Side-chain replacements in a minibinder for a Clp protease subunit

The target was the ATP-dependent Clp protease proteolytic subunit from Mesangiospermae.

Target sequence: MPIGVPKVPFRSPGEEDAVWVDVYNRLYRERLLFLGQEVDSEISNQLVGLMVYLSIEDDTEDLYLFINSPGGWVIPGIAIYDTMQFVPPDVHTICMGLAASMGSFILVGGEITKRLAFPHAWRQ

Starting binder sequence: SPSDEEEEAIKAEFKDTMKIVLKHLGRRHGYSKKKLEKAYEAFVEALEENPGEMFEILVAMVYNLL

Every structure and effect described here was computed, and none was confirmed by experiment.

The model suggested that the first replacement, D16A, left affinity for the target about where it was. In the binder's first helix, Asp16 had formed a salt bridge with target Arg115, whereas alanine rested against target Phe118. The ion pair may have been worth little, or the nonpolar contact may have made up for it. The starting design remained the baseline, the best design so far and the parent of the next variant.

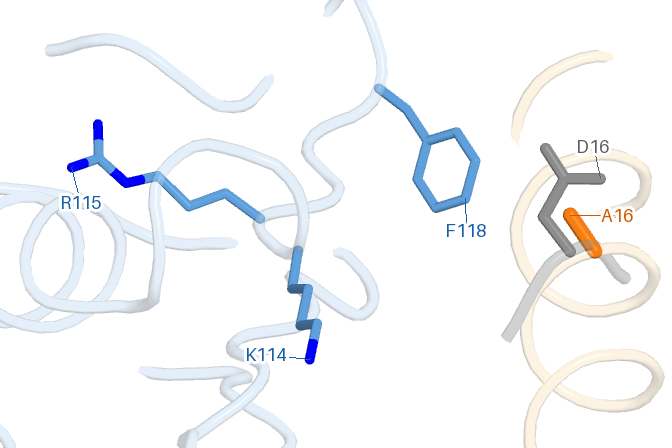
The D16A site, with the old side chain in gray, the new one in orange, and target Lys114, Arg115 and Phe118 in blue. In every panel, a dashed line is a polar contact in that particular model; some don't hold up in repeat predictions, and the text doesn't count them.

F55Y, when placed in the baseline, shifted predicted binding very unfavorably. Phe55, in the binder's third helix, had nestled among target Phe34, Gly36, Asn68 and Met96. The tyrosine variant could not be positioned reliably, so its contacts were unknown. Since tyrosine adds only a hydroxyl, this largely nonpolar site probably lacked either the room or a hydrogen-bonding partner for that group. Phenylalanine was retained.

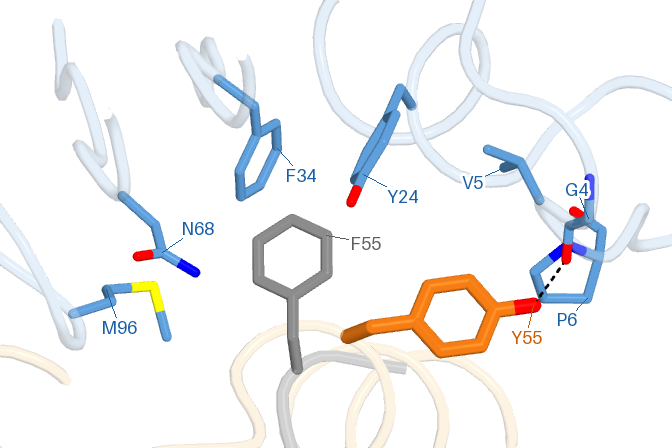
The F55Y site, shown with target residues including Phe34, Asn68 and Met96.

The F14Y variant's computed affinity, compared with that of the baseline, was higher. Phe14 in the binder's first helix had lain against target Met96. Tyrosine preserved that contact and added a hydrogen bond to the Met96 backbone, while the binder shifted on the target. Here the extra hydroxyl had a partner within reach, which plausibly accounted for the gain. This variant became the baseline.

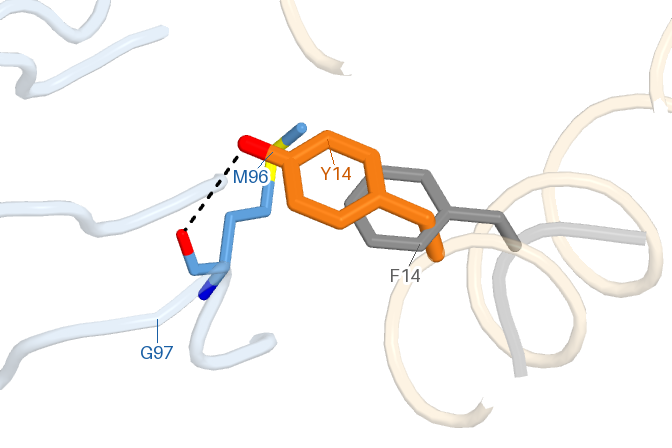
The F14Y site beside target Met96 and Gly97.

Following V62T, the target was predicted to be bound better than by the baseline. Val62 in the binder's third helix had only grazed target Leu27 and Leu32, but threonine settled against Leu27. The two side chains are similar in size and branching, so a closer fit may have helped, although the contacts revealed no role for the new hydroxyl. The replacement was carried forward alongside F14Y.

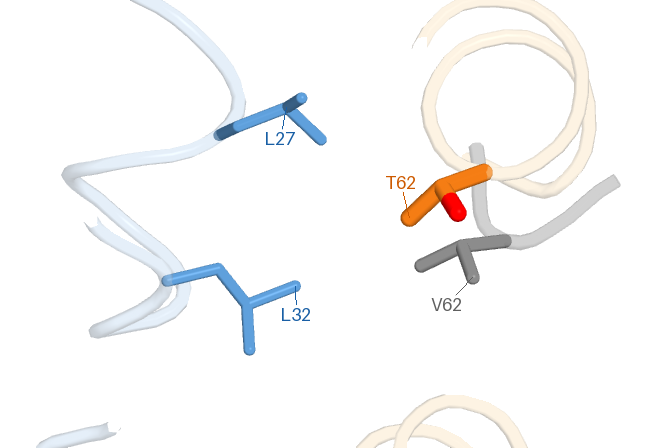
The V62T site with target Leu27 and Leu32.

Judged against this baseline, Y63A conferred diminished binding in the model. Tyr63, near the end of the binder's third helix, had reached across target Arg11, Val23 and Arg26. Alanine still met Val23 and also touched target Leu27, but lost both arginines. A methyl group evidently could not replace the broad face that an aromatic ring offers to long side chains, and tyrosine stayed.

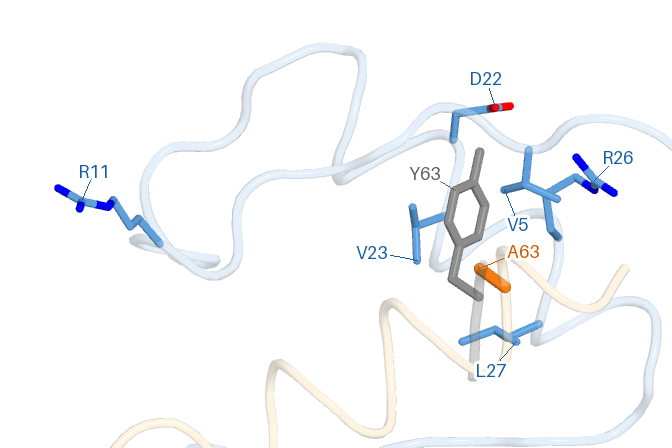
The Y63A site, with target residues including Arg11, Val23, Arg26 and Leu27.

At the next step, the model suggested that E6Q left affinity essentially unchanged. Neither glutamate nor glutamine made a lasting target contact from this early position in the binder's first helix. Elsewhere, binder Phe55 gained contact with target Gly36, binder Leu58 met target Phe34, and binder Arg28 no longer lay near the like charge of target Arg31. These adjustments brought no net benefit, and the baseline stood.

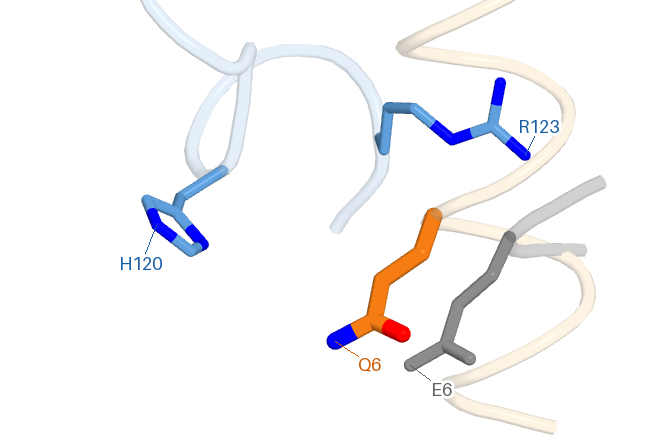
The E6Q site, shown with target His120 and Arg123.

Y14W, when introduced into the baseline, shifted modelled binding unfavorably. Tryptophan maintained the contact with target Met96 but lacked the hydrogen bond that binder Tyr14 had made to its backbone. Both phenylalanine and tryptophan had thus fared worse than tyrosine, which implied that a well-placed hydroxyl mattered more than ring size. Tyr14 was kept.

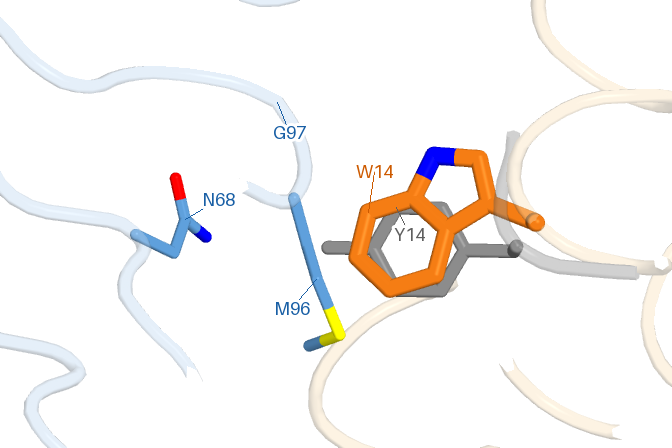
The Y14W site with target Asn68, Met96 and Gly97.

The T62Y variant's predicted affinity was far lower than that of the baseline. Binder Thr62 had fitted against target Leu27, whereas tyrosine yielded no trustworthy arrangement of the complex. Given that both valine and threonine had been accommodated, the likeliest explanation was that the ring was too bulky for the space. Threonine remained in place.

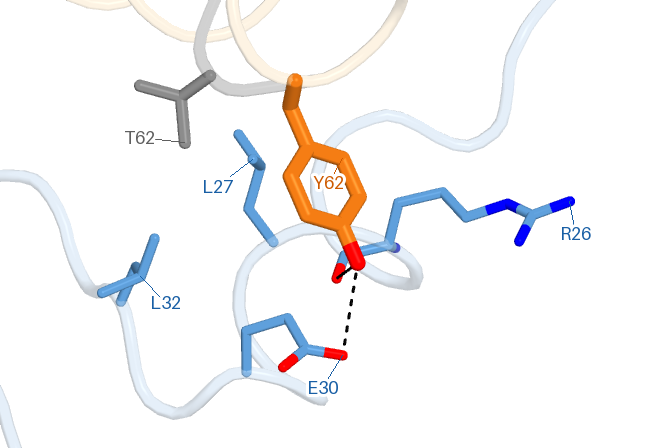
The T62Y site among target Arg26, Leu27, Glu30 and Leu32.

Following E56D, the target was expected to be bound about as well as by the baseline. Glu56 in the binder's third helix had touched target Pro6; the shorter aspartate met target Trp20 as the binder changed position. The adjustments seen with E6Q at binder Phe55, Leu58 and Arg28 recurred. With the charge conserved, the step apparently exchanged contacts of similar value, and it was not adopted.

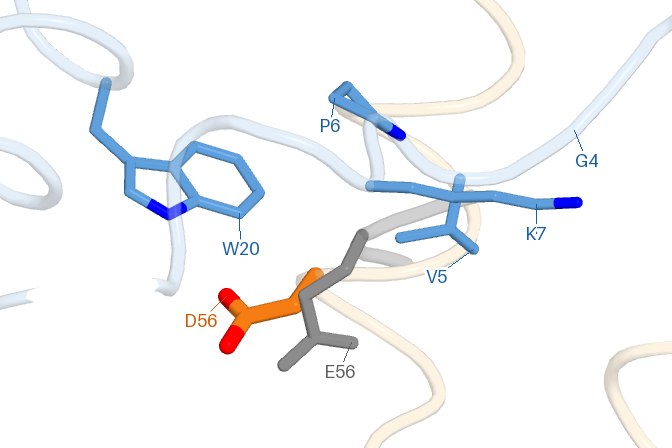
The E56D site, with target residues including Pro6 and Trp20.

Judged against the baseline, E13Q conferred no appreciable change in computed binding. Glu13 in the binder's first helix, paired with target Arg115 in the starting design, by now leaned on target Phe118. Glutamine held that contact and formed a hydrogen bond to the backbone of target Gly97. The binder also moved, bringing its Phe55 to target Gly36 and its Leu58 to target Phe34. The new bond may merely have repaid the cost of stripping water from the polar groups. Glutamate was retained.

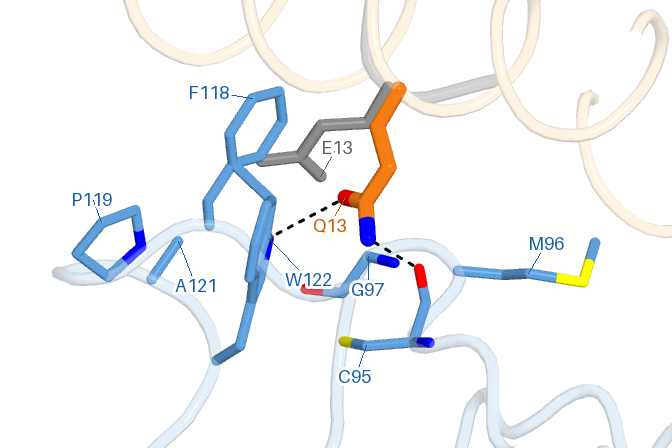
The E13Q site, shown with target residues including Gly97 and Phe118.

The model suggested that F55N left affinity far lower than before. In the baseline, the ring of binder Phe55 lay against target Phe34, Asn68 and Met96; with asparagine, no dependable binding geometry emerged. A small polar amide presumably could not supply the same hydrophobic surface. Together with F55Y, this step pointed to a site sensitive to both shape and polarity, and the baseline was left alone.

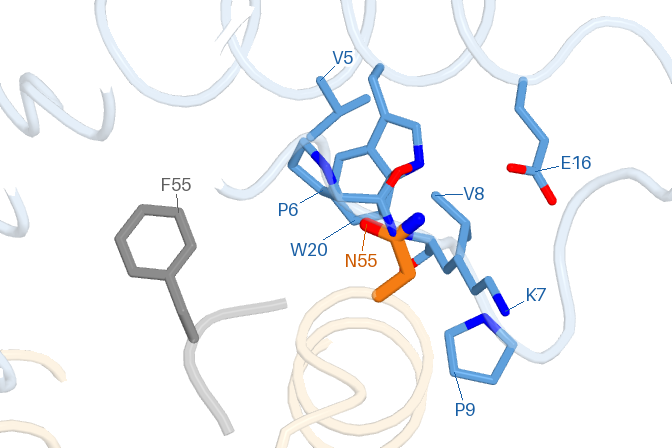
The F55N variant laid onto the earlier design's pose, with target residues including Pro6, Pro9 and Trp20.

E13S, when placed in the baseline, left predicted binding much where it was. Like binder Glu13, serine touched target Phe118, and it added a hydrogen bond to the backbone of target Cys95. Binder Glu6 came against target Trp122, and the adjustments at binder Phe55, Leu58 and Arg28 appeared again. Position 13 therefore seemed tolerant of polar side chains differing in length and charge. The replacement was set aside.

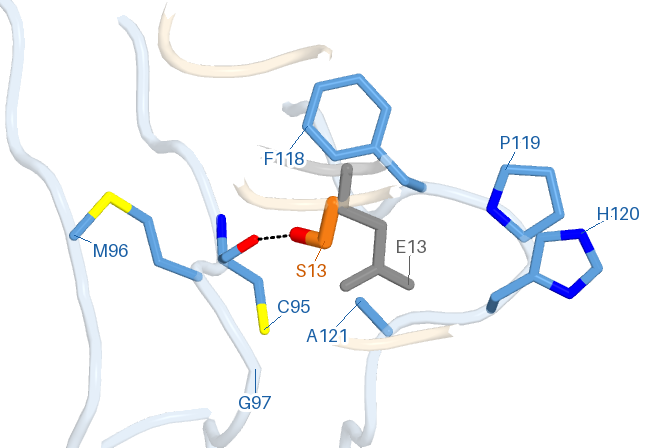
The E13S site, with target residues including Cys95, Gly97 and Phe118.

The T17A variant's modelled affinity, compared with that of the baseline, was higher. Thr17 in the binder's first helix had faced target Phe66, Ile94 and Met96. Alanine kept Phe66 and Met96 while giving up Ile94. Removing a branched, partly polar side chain from this hydrophobic patch may have let the helix seat more comfortably, consistent with a new contact between binder Ile10 and target Gly97. Binder Phe55 also reached target Gly36, and binder Arg28 was no longer close to target Arg31, but both changes had occurred in neutral steps. T17A joined F14Y and V62T in the baseline.

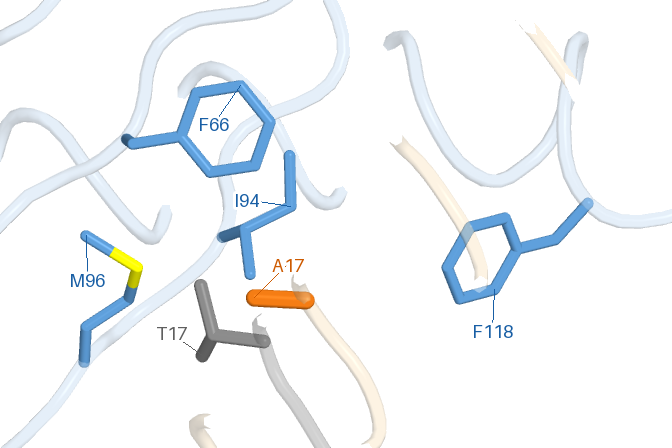
The T17A site with target Phe66, Ile94, Met96 and Phe118.

Following E53L, the target was predicted to be bound about as well as by the new baseline. Position 53 lay in a binder loop, where neither glutamate nor leucine engaged the target consistently. The added hydrophobic surface presumably had nothing to be buried against, and the replacement was not kept.

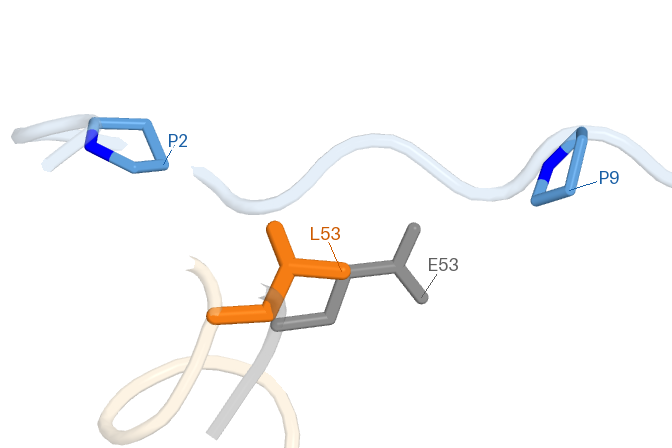
The E53L site, shown with target Pro2 and Pro9.

Judged against the baseline, K23R made no real difference to expected binding. Lys23 in the binder's first helix had no persistent partner on the target, and arginine found none either. The step preserved the positive charge at a position that seemed to contribute little, so lysine stayed.

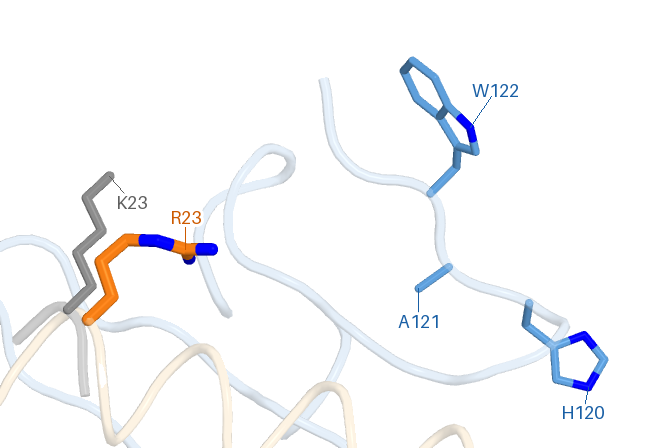
The K23R site with target His120, Ala121 and Trp122.

The model suggested that E56V left affinity about where it was. Binder Glu56 only brushed target Pro6 and Trp20 in this baseline, while valine sat against target Phe10 and Trp20. The contacts did not explain why this nonpolar pairing brought no gain, although the result agreed with the indifference of the position to aspartate. Glutamate was retained.

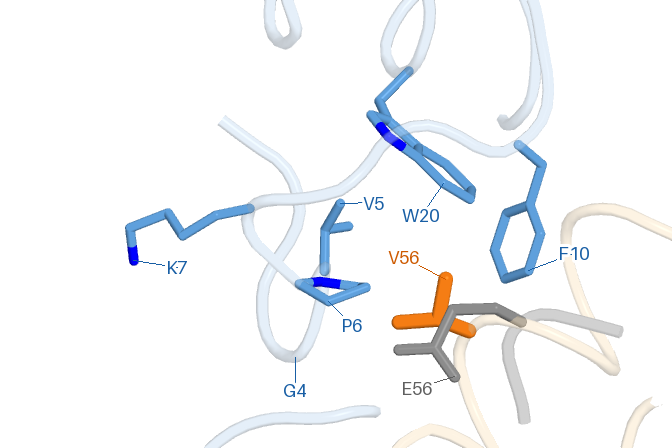
The E56V site, with target residues including Pro6, Phe10 and Trp20.

The best design of the series was F14Y+V62T+T17A. Its predicted binding was far better than that of the starting design, and its interface was modelled with confidence.

Final binder sequence: SPSDEEEEAIKAEYKDAMKIVLKHLGRRHGYSKKKLEKAYEAFVEALEENPGEMFEILVAMTYNLL

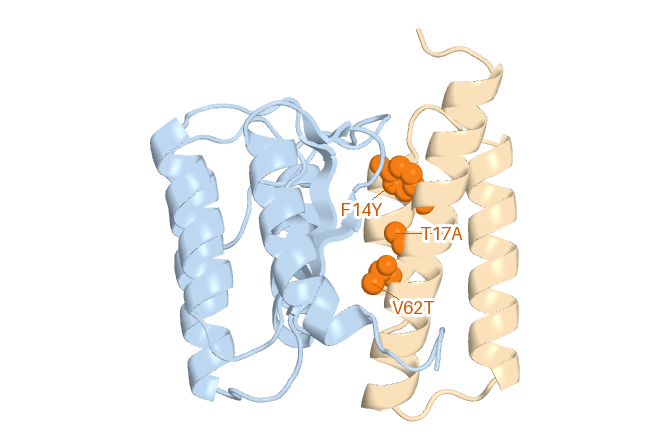
The whole final complex, with the target in pale blue, the binder in pale orange, and the side chains of F14Y+V62T+T17A as orange spheres.

The predictions favored a binder that covered the target's nonpolar surface with closely fitted side chains from its first and third helices. Around target Met96, they preferred tyrosine at binder position 14, where it could bond to the target backbone, a small alanine at 17 against target Phe66, and phenylalanine at 55 against target Phe34. Farther along the binder, they preferred a compact threonine at 62 beside target Leu27 and a broad tyrosine at 63 over target Val23 and Arg26.

Other contacts in the modelled interface were never tested by replacement. Binder Ile20, Val21, Leu25, Leu58 and Val59 extended the hydrophobic face. Binder His24, Arg28 and His29 made polar interactions with target Glu30, and binder Arg27 paired with target Glu61.

The predictions disfavored tyrosine or asparagine at binder position 55 and a bulky ring at 62 most strongly, followed by truncation at 63 and loss of the hydrogen bond at 14. They were indifferent to the replacements tried at 6, 13, 16, 23, 53 and 56, even where these added a hydrogen bond or a nonpolar contact.